Engineer: A loop methionine, flanked by an arginine and a tyrosine, stands out at this site on the target, a response regulator transcription factor from Pedobacter.

The target sequence is MLTCLAIDDDSSALELLTDYIAEQPELKLSKTFTNPLIALAAIEGLKNPVDIIFLDIEMPEMNGLELAKLIRHKTKRLVFTTGYASYALSSYEVNADDYLLKPISLTKFTQSLTKLSLKESQSMPQESQEYLLVKGTEHRNQLIKLKIEDLIFVEAQEKSTKILVNQEAFMSNSRFHEVMELLAETDLFVQVHRSFLVAKDQIKVLERSHIILYNGKTIKIGRMYAHVYAKLLKRN

The starting minibinder is NSEEDEEEDLEAIRSFLFWNLFRARGKRRQIRRLLRRGGGSEEALEEARRIAIAFIAELLEEAIEFAEGLIEILLERAAQ

Analyst: All structures and binding effects here are computed, not measured. Residues numbered up to 80 refer to the binder, and higher ones to the target.

Engineer: Is E8Y+R23V+R33K a favourable first step?

Analyst: No, it is predicted to be strongly unfavourable. In the starting helix 1, E8 lies against target R194, R23 sits near K231, and R33 forms a salt bridge with E185. The variant has no reliable pose, so its contacts cannot be read. The start remains the running best.

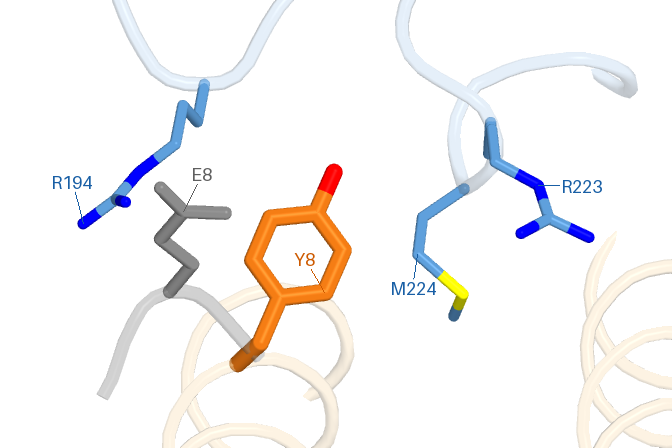
E8Y near target R194, R223 and M224, with the old side chain gray, the new one orange and target residues blue. Here and below, any dashes link polar atoms that lie close in one sampled model; a bond that most other predictions lack is treated as absent in the text.

Engineer: Does R23Q alone leave affinity intact?

Analyst: No, predicted affinity drops sharply, so it is rejected. Removing a positive charge beside target K231 should ease repulsion, yet the model again cannot place the binder confidently. Both variants lacking R23 fare badly, suggesting the arginine matters, though its starting contacts don't explain why.

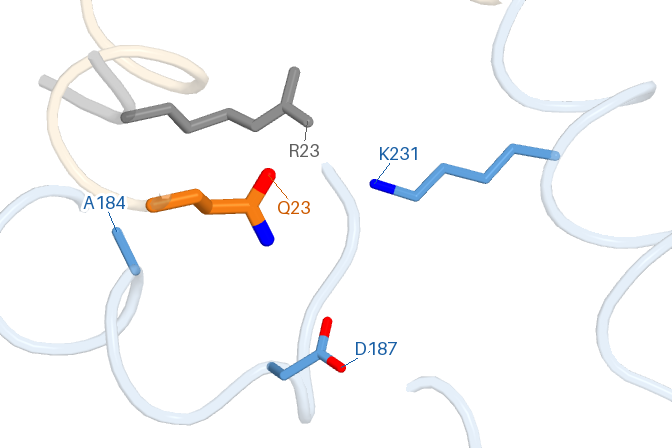
R23Q with target A184, D187 and K231.

Engineer: Would G69A lose grip?

Analyst: No, its modelled grip tightens, making it the running best. G69 in helix 2 has no lasting contact, whereas alanine's methyl group meets target M224. Extra nonpolar contact probably helps, as may alanine's greater preference for helices.

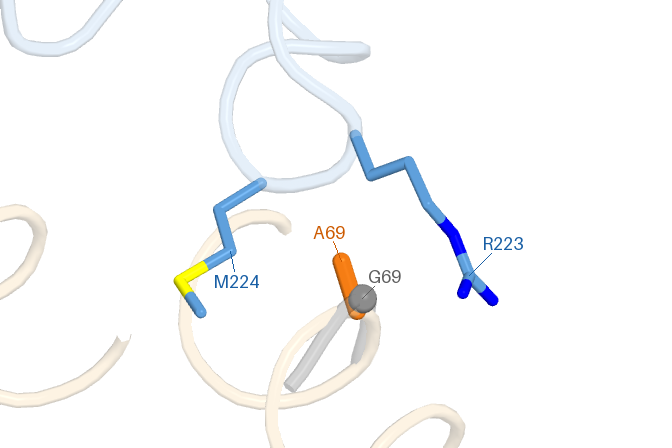
G69A beside target R223 and M224.

Engineer: Is A12N+F22A favourable?

Analyst: Yes, binding is predicted to improve, and both helix 1 mutations carry forward. N12 keeps alanine's contacts with target R194 and M224, and the backbone hydrogen bond to Y225. A22 still touches E181 but gives up the ring's contacts with H177 and M180. That doesn't explain the gain, and neither mutation can be credited alone.

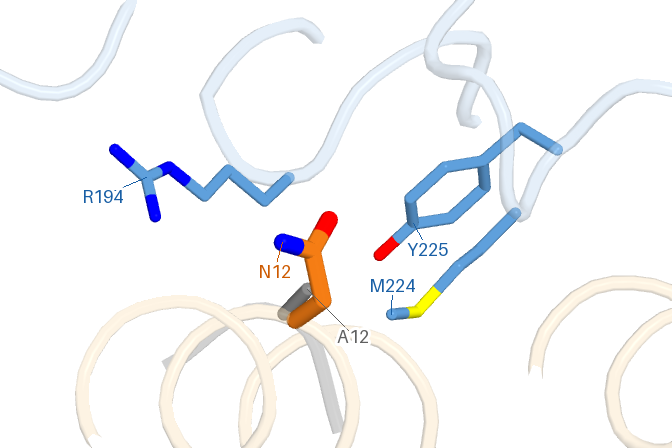
A12N among target R194, M224 and Y225.

Engineer: Does N20T+E65G+L74R preserve affinity?

Analyst: Computed affinity actually increases, and this becomes the running best. Position 20 in helix 1 and position 74 in helix 2 make no stable target contact before or after. E65 rests against target H227, which glycine only grazes, and N12 loses its backbone bond to Y225. The contacts leave the improvement unexplained.

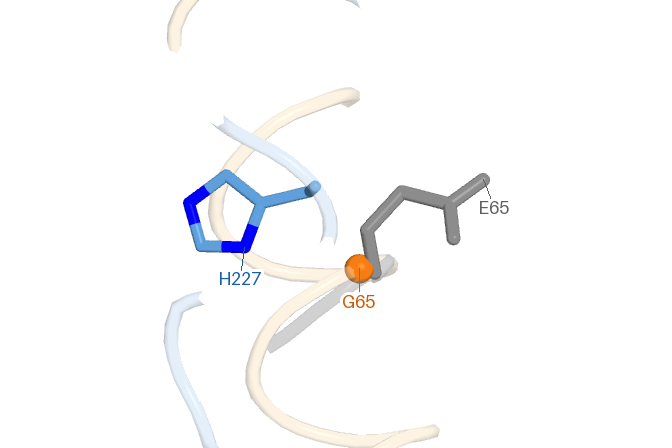
E65G near target H227, with the old binder overlaid on the new pose.

Engineer: Would E8Q+L45F+E62L loosen the grip?

Analyst: Yes, the predicted grip loosens, so the running best stands. Position 8 only brushes target R194 either way, and position 45 in helix 2 stays off the target. Further along that helix, L62 still touches K231 but loses glutamate's salt bridge to it and the contact with H227. Those losses may be the cost, despite a new bridge from R23 to D187.

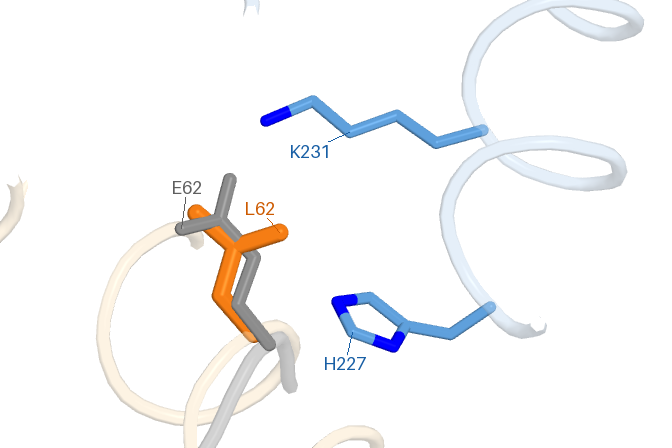
E62L beside target H227 and K231.

Engineer: Is R29Y+E62Q+I73F a favourable change?

Analyst: No, it is predicted to be far worse and is discarded. In helix 1, Y29 leans on target E185 but cannot replace arginine's salt bridges to E181 and E185. Q62 loses the K231 bridge and scarcely reaches K231 or H227. In helix 2, F73 keeps R223 but loses M224, while E8 replaces E76 as R223's charge partner. Lost charge pairing and methionine packing could both contribute.

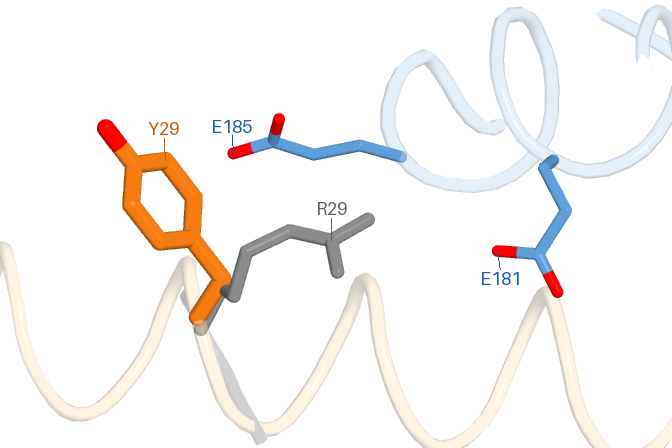
R29Y with target E181 and E185.

Engineer: Does affinity survive F16Y+R25M+F66R?

Analyst: No, computed affinity falls steeply, and the running best stays. In helix 1, Y16 keeps target Y225 and adds H227, while M25 loses the salt bridge to E181. F66 in helix 2 nestles against M224, Y225 and H227, but arginine only skims M224 and H227. A charge plausibly suits that largely nonpolar patch poorly, though the mutation isn't isolated.

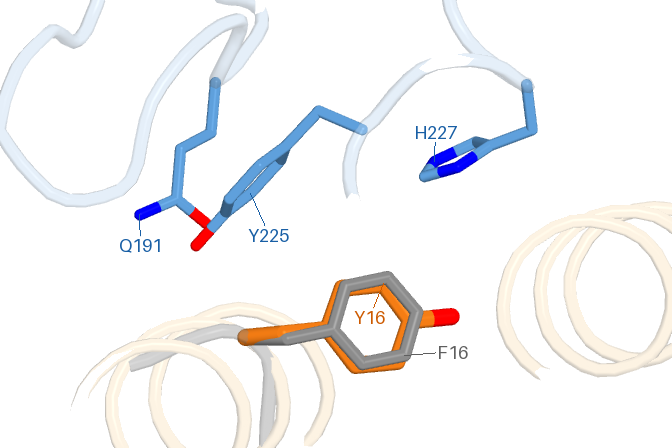
F16Y near target Q191, Y225 and H227, with the old binder overlaid on the new pose.

Engineer: Would N12D+S15T lose grip?

Analyst: Yes, the modelled grip weakens, so neither is kept. D12 gains a salt bridge to target R194 and restores the backbone bond to Y225. One helical turn away, T15 keeps serine's hydrogen bond to Q191 but trades the one to R194's backbone for one to Y225. Threonine's extra methyl may shift the hydroxyl unhelpfully, or aspartate may be the problem.

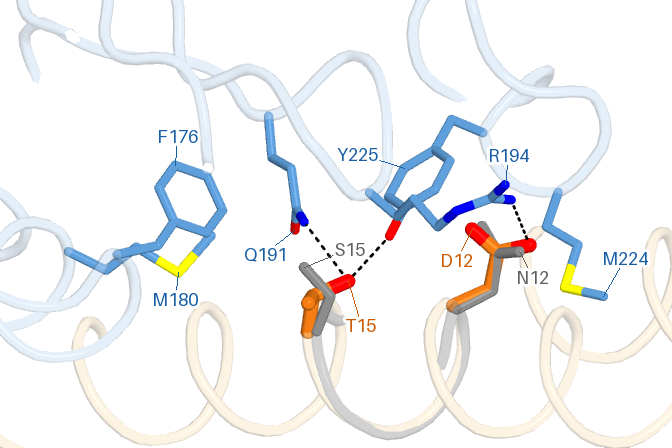
S15T+N12D with target F176, M180, Q191, R194, M224 and Y225.

Engineer: Is S15V+I73L favourable?

Analyst: No, it is strongly unfavourable in the prediction and is dropped. Valine has no hydroxyl, so the hydrogen bonds to target Q191 and the R194 backbone disappear. L73 retains R223 and M224, although elsewhere D9 leaves M224 and F16 leaves Y225. Both replacements for S15 lose the R194 backbone bond and accompany a decline, suggesting that serine's small size and hydroxyl matter.

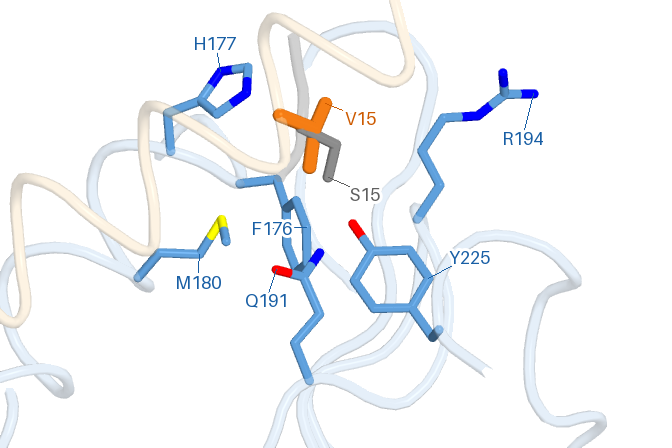
S15V among target F176, H177, M180, Q191, R194 and Y225.

Engineer: Does F18H+G39Q leave affinity intact?

Analyst: Yes, predicted affinity is about the same, so the running best is unchanged. In helix 1, histidine touches target H177 as phenylalanine does, so either ring seems adequate. Position 39, in the binder's loop, stays clear of the target.

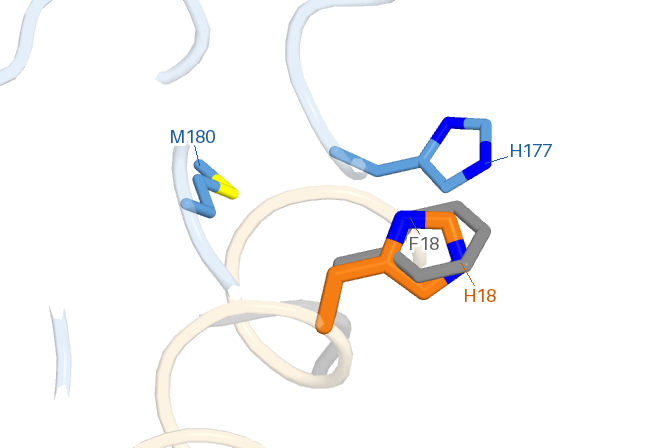
F18H beside target H177 and M180.

Engineer: Would Q30Y lose grip?

Analyst: No, the expected grip holds about level, and it isn't adopted. Q30 in helix 1 only brushes target E185. Tyrosine brushes M124 too, while E62 loses some packing against K231. Such glancing contact apparently gives a larger ring little to gain.

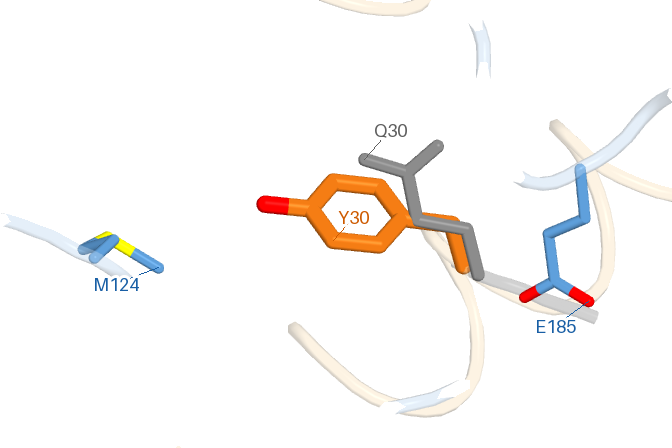
Q30Y near target M124 and E185.

Engineer: Is E58A+E61V favourable?

Analyst: It is predicted to be neutral and isn't carried forward. These helix 2 glutamates form salt bridges with target K231 and K234 respectively, and neither replacement keeps contact. The bridges may be worth little, or a new one between K27 and D187 may compensate.

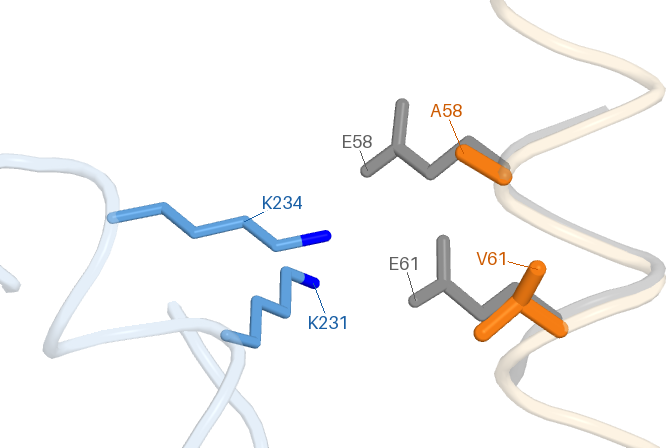
E58A+E61V with target K231 and K234.

Engineer: Does R36Q preserve affinity?

Analyst: Yes, computed affinity is essentially unchanged, as is the running best. Neither side chain at this helix 1 position engages the target steadily, which probably explains the tolerance, although D9 slips off M224.

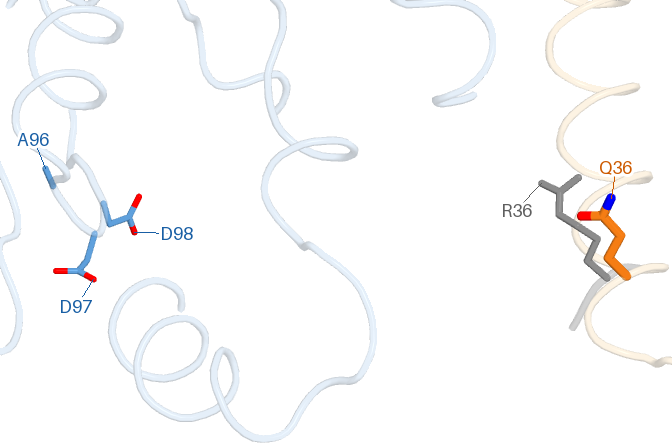
R36Q with target A96, D97 and D98.

Engineer: Would N12E+W19Y+I73T lose grip?

Analyst: Yes, the predicted grip loosens, and it is set aside. W19 in helix 1 fills a largely hydrophobic pocket of target M180, L183, A184, F189, Q191 and L197. The smaller tyrosine hydrogen-bonds to F189's backbone but loses packing with L183 and F189. E12 adds a salt bridge to R194 and T73 a hydrogen bond to R223, while F66 leaves Y225. The new polar bonds apparently don't repay the lost packing.

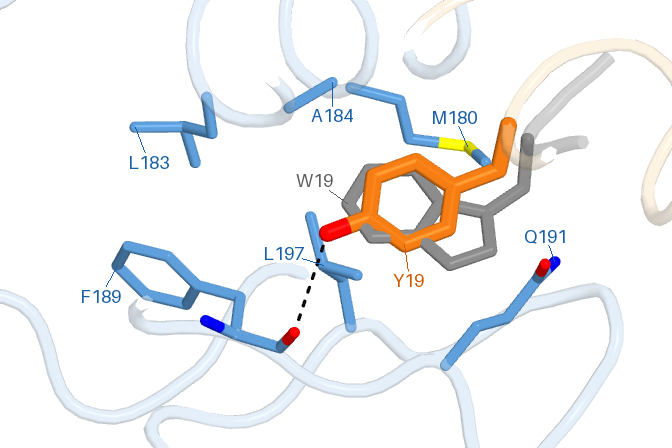
W19Y among target M180, L183, A184, F189, Q191 and L197.

Engineer: Which design is best overall?

Analyst: The one carrying A12N+N20T+F22A+E65G+G69A+L74R. It has a confidently modelled interface and is predicted to bind far better than the start.

Its sequence is NSEEDEEEDLENIRSFLFWTLARARGKRRQIRRLLRRGGGSEEALEEARRIAIAFIAELLEEAIGFAEALIEIRLERAAQ

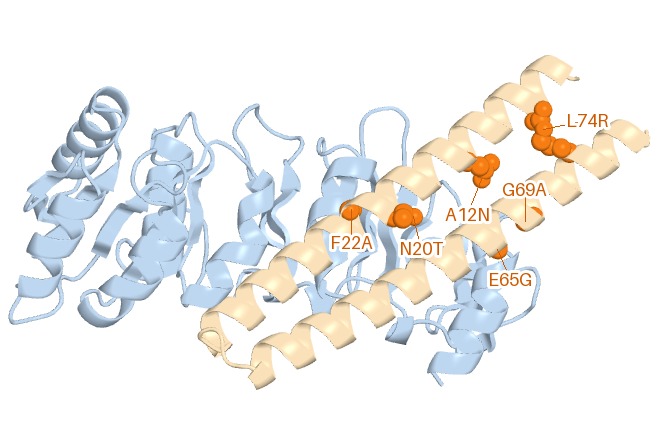
The final complex, with the target pale blue, the binder pale orange and side chains that differ from the start as orange spheres.

Engineer: What does this target want from a binder?

Analyst: The predictions favour a large aromatic, W19, in the hydrophobic pocket, and a small hydroxyl, S15, reaching Q191 and the R194 backbone. Around M224 they favour nonpolar side chains: F66, A69, L70 and I73. They also favour keeping R23, basic residues at 25 and 29 facing E181 and E185, and E62 facing K231. Only positions 23 and 69 among these have isolated evidence.

Positions 18, 30, 36, 39, 58 and 61 look tolerant. The predictions caution against replacing R23, branching at 15, shrinking W19 or putting a charge at 66. Acids at 12 also appear only in designs predicted to bind more weakly, despite their bridge to R194.